# Fitting a nanobody to an acidic ankyrin repeat surface

How do you grip a surface where carboxylates sit right beside methionine and leucine? The greasy side chains favor burial, while the acids resist giving up their water unless they get a polar partner in return. That is the problem posed by our target, an ankyrin repeat domain-containing protein from Actinomycetes.

Here is the target: MTPAHLAVEMEDLPRLRELLDGGADIEEVDGELTLLQHAIDTEIDGHTQTGEPLHVDVTAYLLARGADPLASPLASGAGSALHMAQLRGHWLAVALIEAFVKRRG

And here is the starting nanobody: ELQLVESGGGLVQAGGSLTVSCAASGSIFGIVILGWSRQAPGKERELVAEIYRFGSTRYADTVKGRFTISRDNAKNTLYLQMNSLKPEDTAMYYCAALTPENYYSVEFNYWGQGTQVTVSG

Structure prediction before any mutation:
Amino acid sequence: MTPAHLAVEMEDLPRLRELLDGGADIEEVDGELTLLQHAIDTEIDGHTQTGEPLHVDVTAYLLARGADPLASPLASGAGSALHMAQLRGHWLAVALIEAFVKRRG
Amino acid sequence: ELQLVESGGGLVQAGGSLTVSCAASGSIFGIVILGWSRQAPGKERELVAEIYRFGSTRYADTVKGRFTISRDNAKNTLYLQMNSLKPEDTAMYYCAALTPENYYSVEFNYWGQGTQVTVSG
Repeated sequence: MTPAHLAVEMEDLPRLRELLDGGADIEEVDGELTLLQHAIDTEIDGHTQTGEPLHVDVTAYLLARGADPLASPLASGAGSALHMAQLRGHWLAVALIEAFVKRRG
Repeated sequence: ELQLVESGGGLVQAGGSLTVSCAASGSIFGIVILGWSRQAPGKERELVAEIYRFGSTRYADTVKGRFTISRDNAKNTLYLQMNSLKPEDTAMYYCAALTPENYYSVEFNYWGQGTQVTVSG
């Protein structure tokens, strides 16, 4: 796992910011996931496995840094970050991405 | 101090299946990454599979579709199910962990002693 993907896994926003400011690729793929797809997985898995409230701060930060929520870098069976958020029931990420896409579109 | 002990290795015919296990001396719930690496004689050690703390998995291209990593947090045990085994899968298989205190290094900081898997035919 790359340093940026580890920062997403740990939900370590200060570290993620440092890595992106240092030139890490915002569209970096590791383990067949972009950073944004990984963030959505981590946020929903953390919520469902621990019972902690659903949050969206890692997803929001990656969008703010220019991550593409509609990109689909994986073959069949894989979807965009928006598609994953919809399938996983990450309603905060869905709402945020849809608002972001409409504002840019 | 986390201790990792592999078991379940052995001799298997090509096309066969084998599961190797890794018992941890403590809780694996908070571990950042659990993984399997392998080393064949005369070759460098290579990553085989990883599982992240919330269950996402990653596989080397050479084993994708044939091997499955899983864990049982209640038993503090990591598994590698190996199917459609080939002679080139012959190696010493090592269990490894990346713990939260070391995650900036991106390197596993705990290793088992390994279990031998030999694929003949």

Every structure and outcome here is a computed prediction, plausible but untested by experiment. Numbering is sequential along each chain, with no antibody scheme, and residues belong to the binder unless I assign them to the target.

At the outset, CDR1 touches target L6 and M10, CDR2 reaches from target E9 to the helix carrying T42 and Q49, and CDR3 lies over target P3, L6 and D12. We compare each mutant with the baseline, the best design so far.

## E50->G and Y104->R

With E50->G in CDR2 and Y104->R in CDR3, the modelled interaction gets stronger, and both replacements enter the baseline. Y104's hydrogen bond to target D12 becomes a salt bridge, although the arginine sits near the positive target R15. E50 only grazes target M1, and glycine makes no lasting contact. Nearby, R53 gains a salt bridge to target E9, and Y52 a hydrogen bond to target D30. Removing an acid near an acidic surface may help, but either replacement could be responsible.

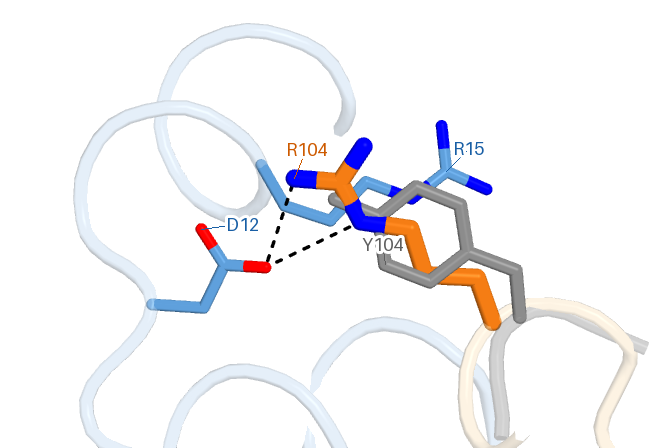
Y104->R beside target D12 and R15, with the old side chain gray, the new one orange and target residues blue. Here and below, any dashes link polar atoms that lie close in one sampled model; the discussion ignores those that don't recur across predictions.

## F54->L and R58->K

F54->L and R58->K, both in CDR2, weaken the modelled interaction. F54 lies along target T42, D45, G46, Q49 and T50. Leucine keeps the backbone hydrogen bond to target Q49 but rests only against G46. Since lysine touches target G31 just as arginine does, the lost ring seems the likelier cause.

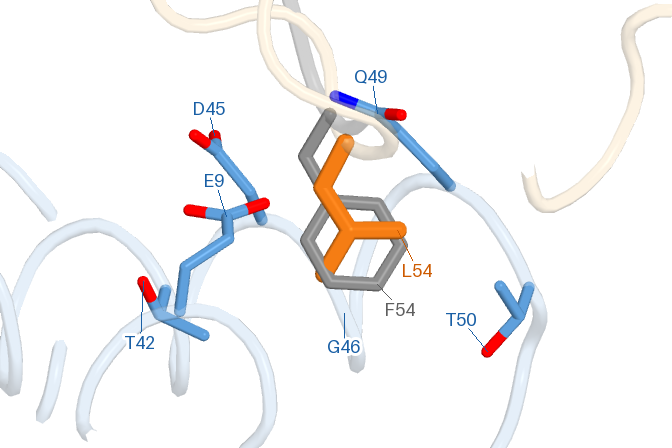
F54->L with target E9, T42, D45, G46, Q49 and T50.

## Y52->W and S56->Y

Put Y52->W and S56->Y into CDR2, and the modelled interaction is about the same, so the baseline stands. Tryptophan adds contact with target M1, H5 and L6 but gives up the hydrogen bond to D30. Y56 reaches target L33 and hydrogen-bonds to the G31 backbone. Meanwhile, R53 loses a backbone hydrogen bond to target E9, and F54 leaves target T50. The gains and losses may simply cancel.

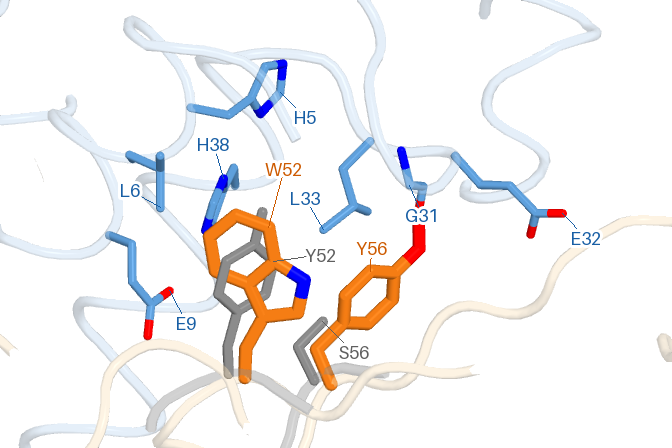
Y52->W and S56->Y among target H5, L6, E9, G31, L33 and H38.

## R104->G and V106->G

The CDR3 pair R104->G and V106->G makes the modelled interaction far weaker. In the baseline, R104 pairs with target D12, and V106 covers target M1, P3 and L6. The mutant cannot be placed reliably, so we can only infer that stripping these side chains, and perhaps loosening the loop, is costly.

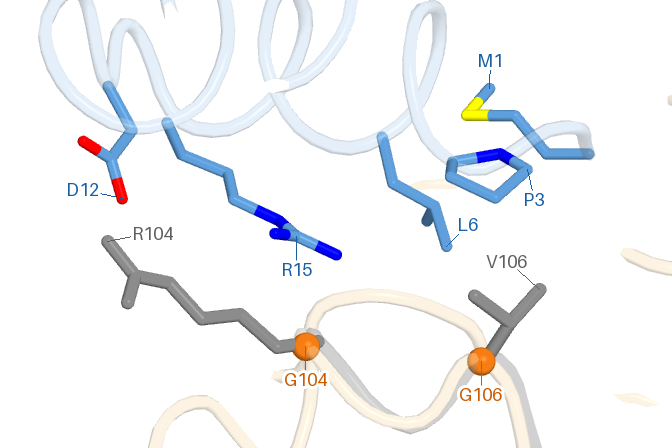
R104->G and V106->G with target M1, P3, L6, D12 and R15.

## R53->S and L98->M

Next come R53->S in CDR2 and L98->M in CDR3, and the modelled interaction weakens sharply. R53 normally holds target E9 through a salt bridge and hydrogen bonds involving both backbones, while L98 sits against target M1 and L6. Serine cannot supply that charge, but we have no trustworthy arrangement in which to check this explanation.

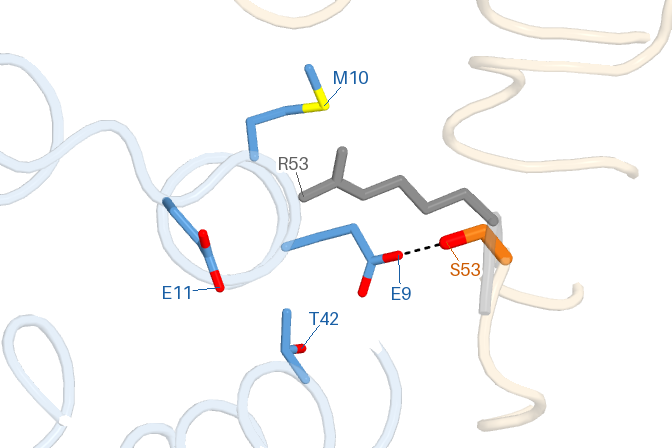
R53->S near target E9, M10, E11 and T42.

## F54->V and R58->S

Combining F54->V with R58->S gives a much weaker modelled interaction. Valine contacts target E9, D41, T42 and D45, leaving G46, Q49 and T50 behind. S58 finds a hydrogen bond to target D30, but the framework salt bridge from K64 to target E32 disappears. A short, branched side chain probably cannot span the helix as the ring does.

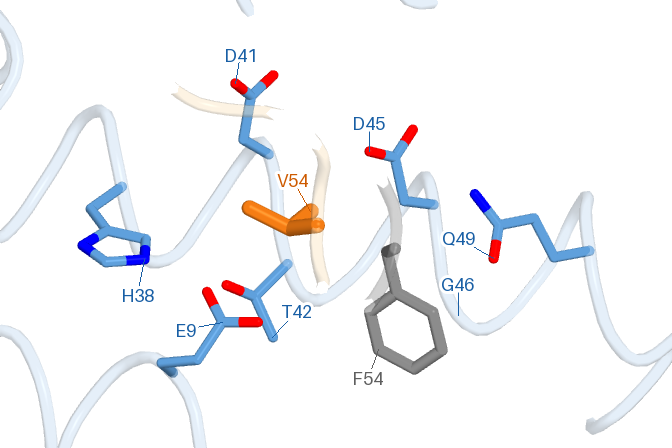
F54->V with target E9, D41, T42, D45, G46 and Q49.

## Y52->K and V106->W

With Y52->K in CDR2 and V106->W in CDR3, the modelled interaction is far weaker. No convincing complex emerges. Lysine might look suited to an acidic site, but it removes a ring that lies against target E9 and H38. Tryptophan may also be too bulky for valine's place by target P3 and L6.

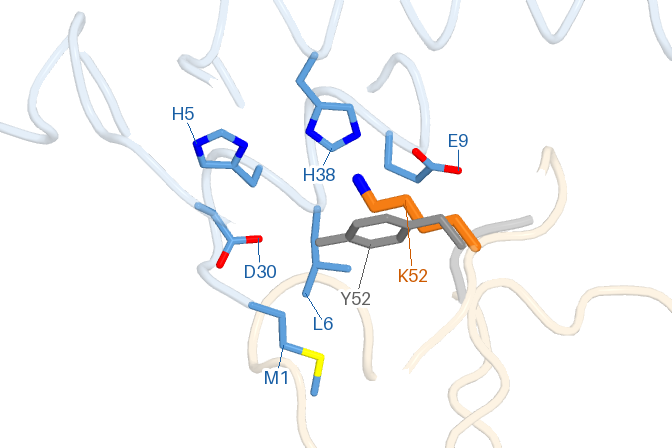
Y52->K, laid onto the baseline pose, near target M1, E9, D30 and H38.

## F29->H and R104->Y

F29->H in CDR1 and R104->Y in CDR3 leave the modelled interaction essentially unchanged, and we keep the baseline. Position 29 has no stable target contact either way. Tyrosine trades the salt bridge with target D12 for a hydrogen bond and still leans on target R15. This suggests that the charge at 104 is dispensable and that E50->G mattered in the first mutant, though H29 complicates the comparison.

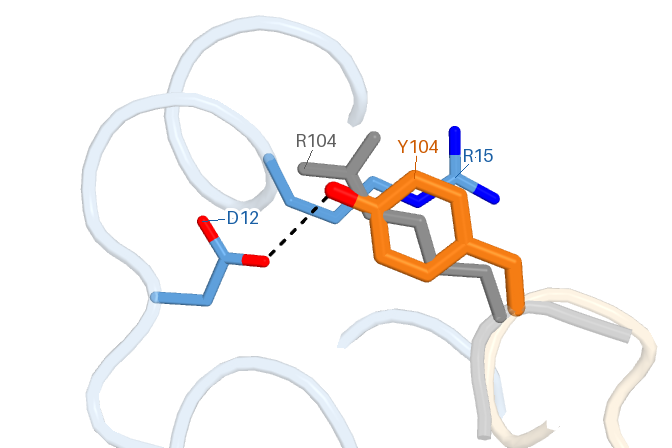
R104->Y beside target D12 and R15.

## Y52->A and R58->A

After Y52->A and R58->A, the modelled interaction becomes much weaker. Alanine can reproduce neither Y52's hydrogen bond to target D30 nor its broad contact with target E9 and H38, and it probably falls short of target G31, which R58 touches. That is inference from the baseline, since the mutant's placement is uncertain.

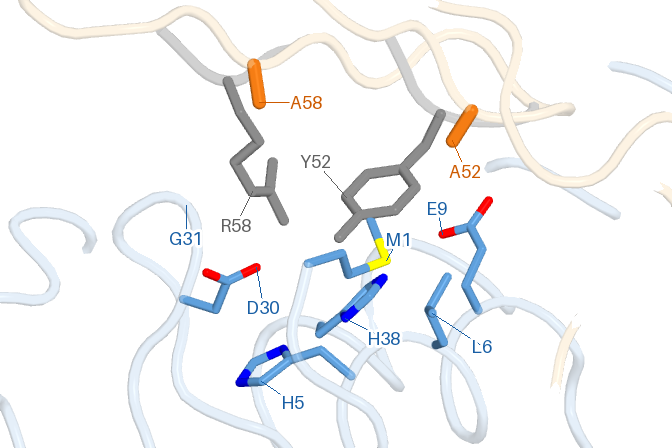
Y52->A and R58->A with target E9, D30, G31 and H38.

## Y52->K and R58->N

Pairing Y52->K with R58->N greatly weakens the modelled interaction. Lysine lies against target M1 and E9 without forming a salt bridge, and asparagine only brushes target G31. R53 also loses its salt bridge to target E9, and F54 its backbone hydrogen bond to target Q49. So the original residues may help position the rest of CDR2.

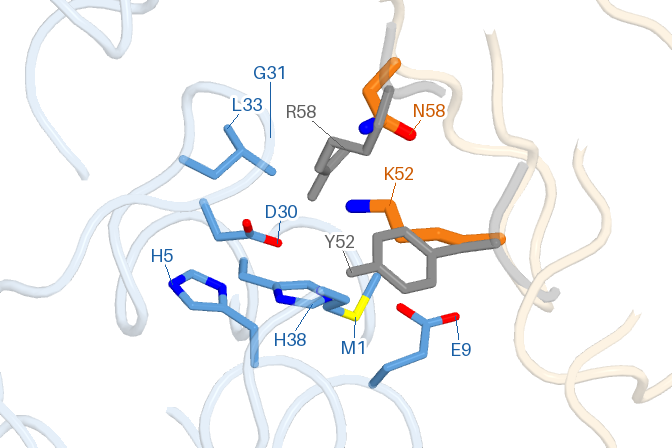
Y52->K and R58->N among target M1, E9, D30, G31 and H38.

## R58->H and E107->G

Now take R58->H in CDR2 and E107->G in CDR3: the modelled interaction gets weaker. Histidine keeps target G31 and adds M1, which E107 had hardly touched. However, L98 and V106 both lose target M1, and V106 loses target L6 too. Perhaps glycine lets CDR3 shift. In any case, removing an acid does not guarantee a predicted gain.

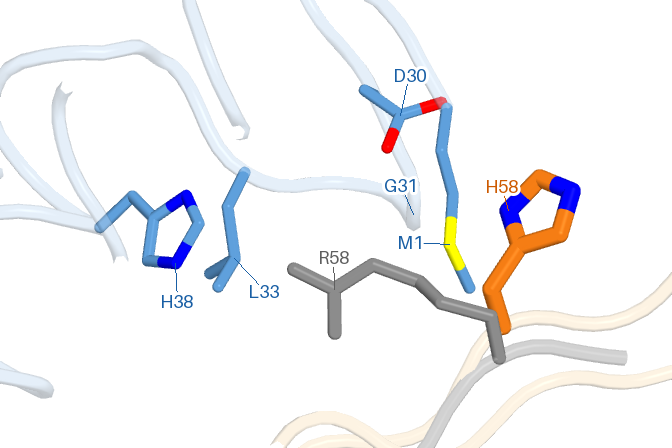
R58->H near target M1, D30, G31, L33 and H38.

## R53->S and L98->I

The mutant carrying R53->S and L98->I shows a far weaker modelled interaction. Its position on the target is unresolved. Isoleucine, like methionine earlier, keeps position 98 hydrophobic, as suits target M1 and L6. Suspicion therefore falls on the shared loss of arginine opposite target E9, although R53->S is not tested alone.

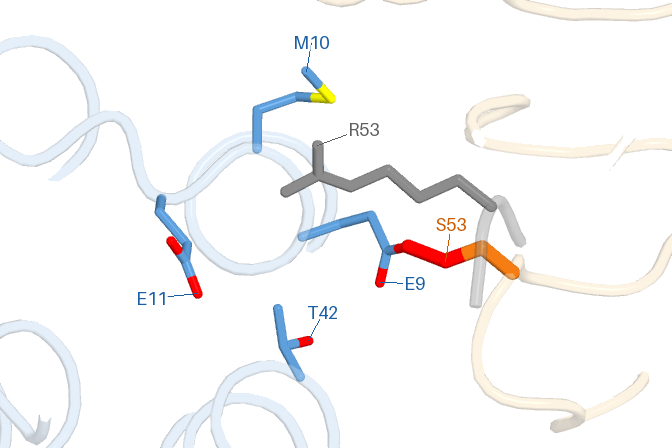
R53->S with target E9, M10, E11 and T42.

## V32->L and F54->H

V32->L in CDR1 and F54->H in CDR2 leave the modelled interaction much weaker. Leucine may crowd target M10, where valine fits, and histidine offers the target helix a smaller, more polar ring. Without a dependable structure, the contacts cannot tell us which matters.

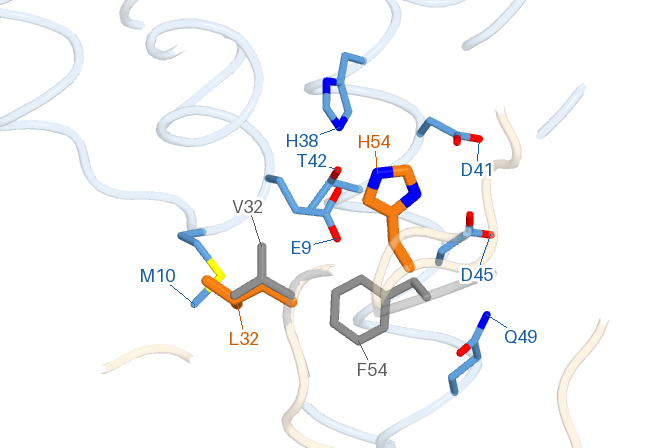
V32->L and F54->H, laid onto the baseline pose, with target M10, T42, D45 and Q49.

## F54->S and S56->N

When CDR2 takes F54->S and S56->N, the modelled interaction weakens greatly. Both newcomers make hydrogen bonds, serine to target E9 and asparagine to target D41. But the ring's coverage of the helix is gone, R58 leaves target G31, and L98 leaves target M1. Hydrogen bonds that must compete with water are apparently poor compensation.

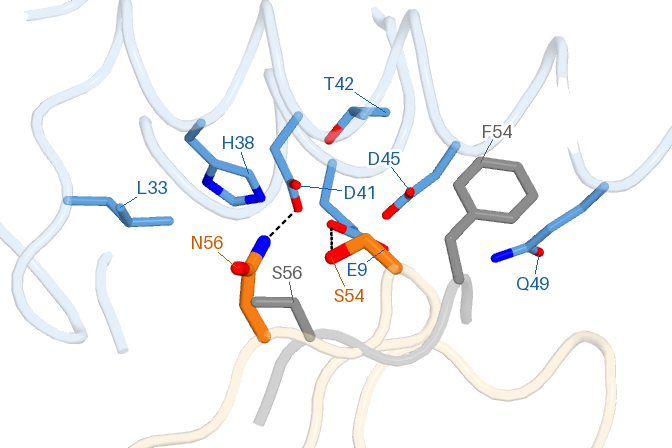
F54->S and S56->N near target E9, D41, T42, D45 and Q49.

## F54->L and R104->W

For F54->L together with R104->W, the result is a far weaker modelled interaction. There is no reliable geometry to inspect. We have seen leucine cover less of the target helix, and tryptophan may fit poorly by target D12 and R15. Lost charge alone is an unlikely explanation, given that tyrosine is tolerated at 104.

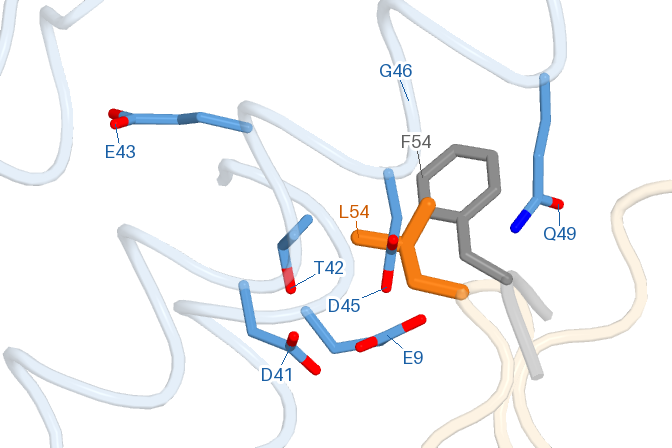
F54->L, laid onto the baseline pose, beside target T42, D45, G46 and Q49.

## F29->H and I33->V

F29->H and I33->V, both in CDR1, strengthen the modelled interaction, and this mutant becomes the baseline. H29 makes no persistent target contact. Valine keeps target M1 and releases L6, while R53 adds close packing against target E9. The smaller side chain might let its neighbors settle, but the contacts do not clearly explain the gain, and neither replacement is isolated.

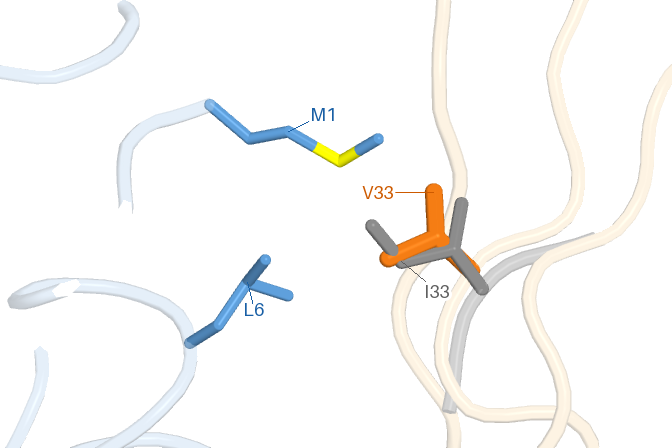
I33->V beside target M1 and L6.

## R53->M and F54->H

With the adjacent replacements R53->M and F54->H, the modelled interaction gets far weaker. Methionine is long but uncharged, and it scarcely reaches target E9. Histidine hydrogen-bonds to that glutamate and sits by target H38 and D41, away from the stretch that F54 covers. K64 also loses its salt bridge to target E32. CDR2 seems to forfeit charge pairing and helix coverage together.

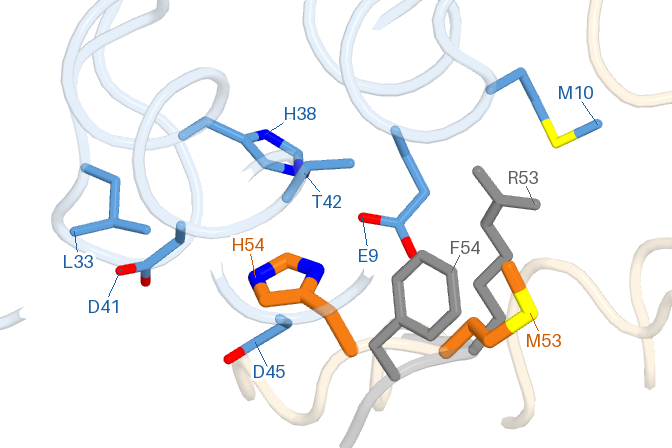
R53->M and F54->H among target E9, M10, H38, D41, T42 and D45.

## R58->K and V106->G

Introducing R58->K and V106->G makes the modelled interaction weaker. In the current baseline, R58 forms a salt bridge with target D30, hydrogen-bonds to its backbone, and touches target G31 and L33. Lysine keeps the salt bridge but loses the backbone bond and target L33. Glycine gives up valine's contact with target M1, T2 and P3, and only skims L6. Both losses may contribute.

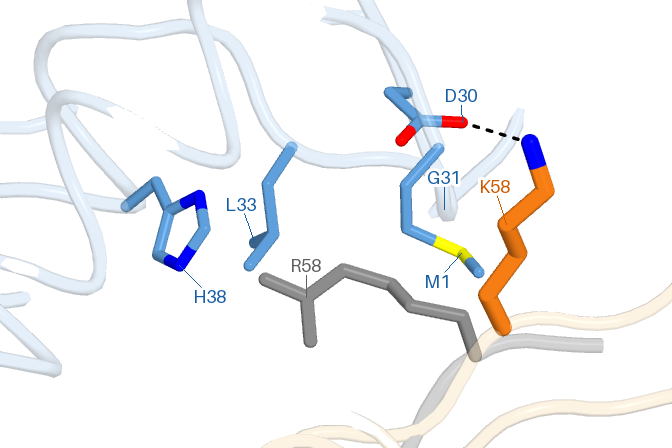
R58->K with target M1, D30, G31, L33 and H38.

## R53->D and R104->K

R53->D and R104->K yield a much weaker modelled interaction. The mutant finds no well-defined seat on the target. Lysine preserves the positive charge facing target D12, whereas aspartate would put an acid opposite target E9, so repulsion there is the more plausible cause.

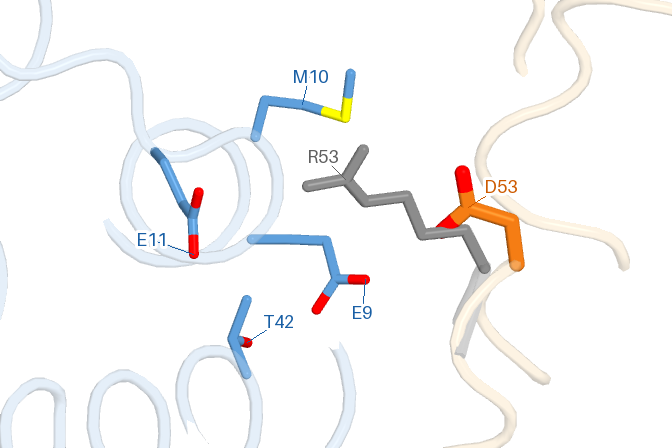
R53->D, laid onto the baseline pose, near target E9, M10, E11 and T42.

## F29->H, I33->V, E50->G and Y104->R together

The best design overall carries these four replacements. Its modelled interaction is far stronger than that of the starting nanobody, and its interface is predicted with moderate confidence.

Here is its sequence: ELQLVESGGGLVQAGGSLTVSCAASGSIHGIVVLGWSRQAPGKERELVAGIYRFGSTRYADTVKGRFTISRDNAKNTLYLQMNSLKPEDTAMYYCAALTPENYRSVEFNYWGQGTQVTVSG

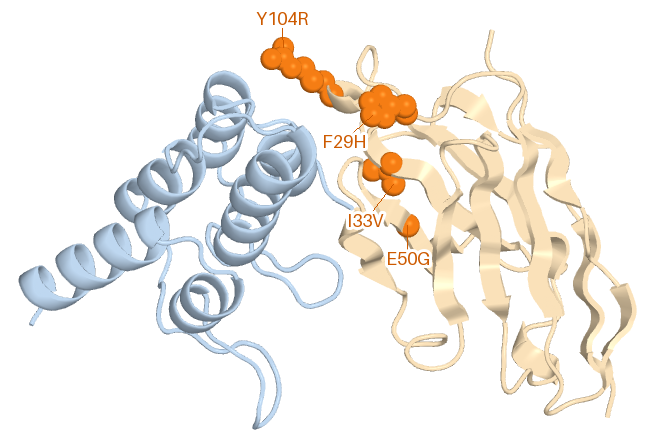
The whole complex, with the target pale blue, the binder pale orange and the side chains that differ from the start as orange spheres.

So what does this target want? The predictions favor a CDR2 that combines aromatic rings with well-placed positive charge. That means tyrosine, or possibly tryptophan, at 52 against target E9 and H38, arginine at 53 on target E9, and phenylalanine at 54 along the target helix from T42 to T50. R58 and K64 meet target D30 and E32.

Around that core, they favor aliphatic side chains at 32, 33, 98 and 106 over target M1, P3, L6 and M10. Target D12 is met by Y103 and by arginine or tyrosine at 104, and glycine appears preferable to glutamate at 50.

Because the replacements come in pairs, the firmest warnings are those that recur. The predictions argue against removing arginine at 53, losing the ring at 52, making 54 smaller or more polar, and putting glycine into the target-facing stretch of CDR3. Even on this acidic surface, they favor keeping the aromatic packing over trading it for another charge or hydrogen bond.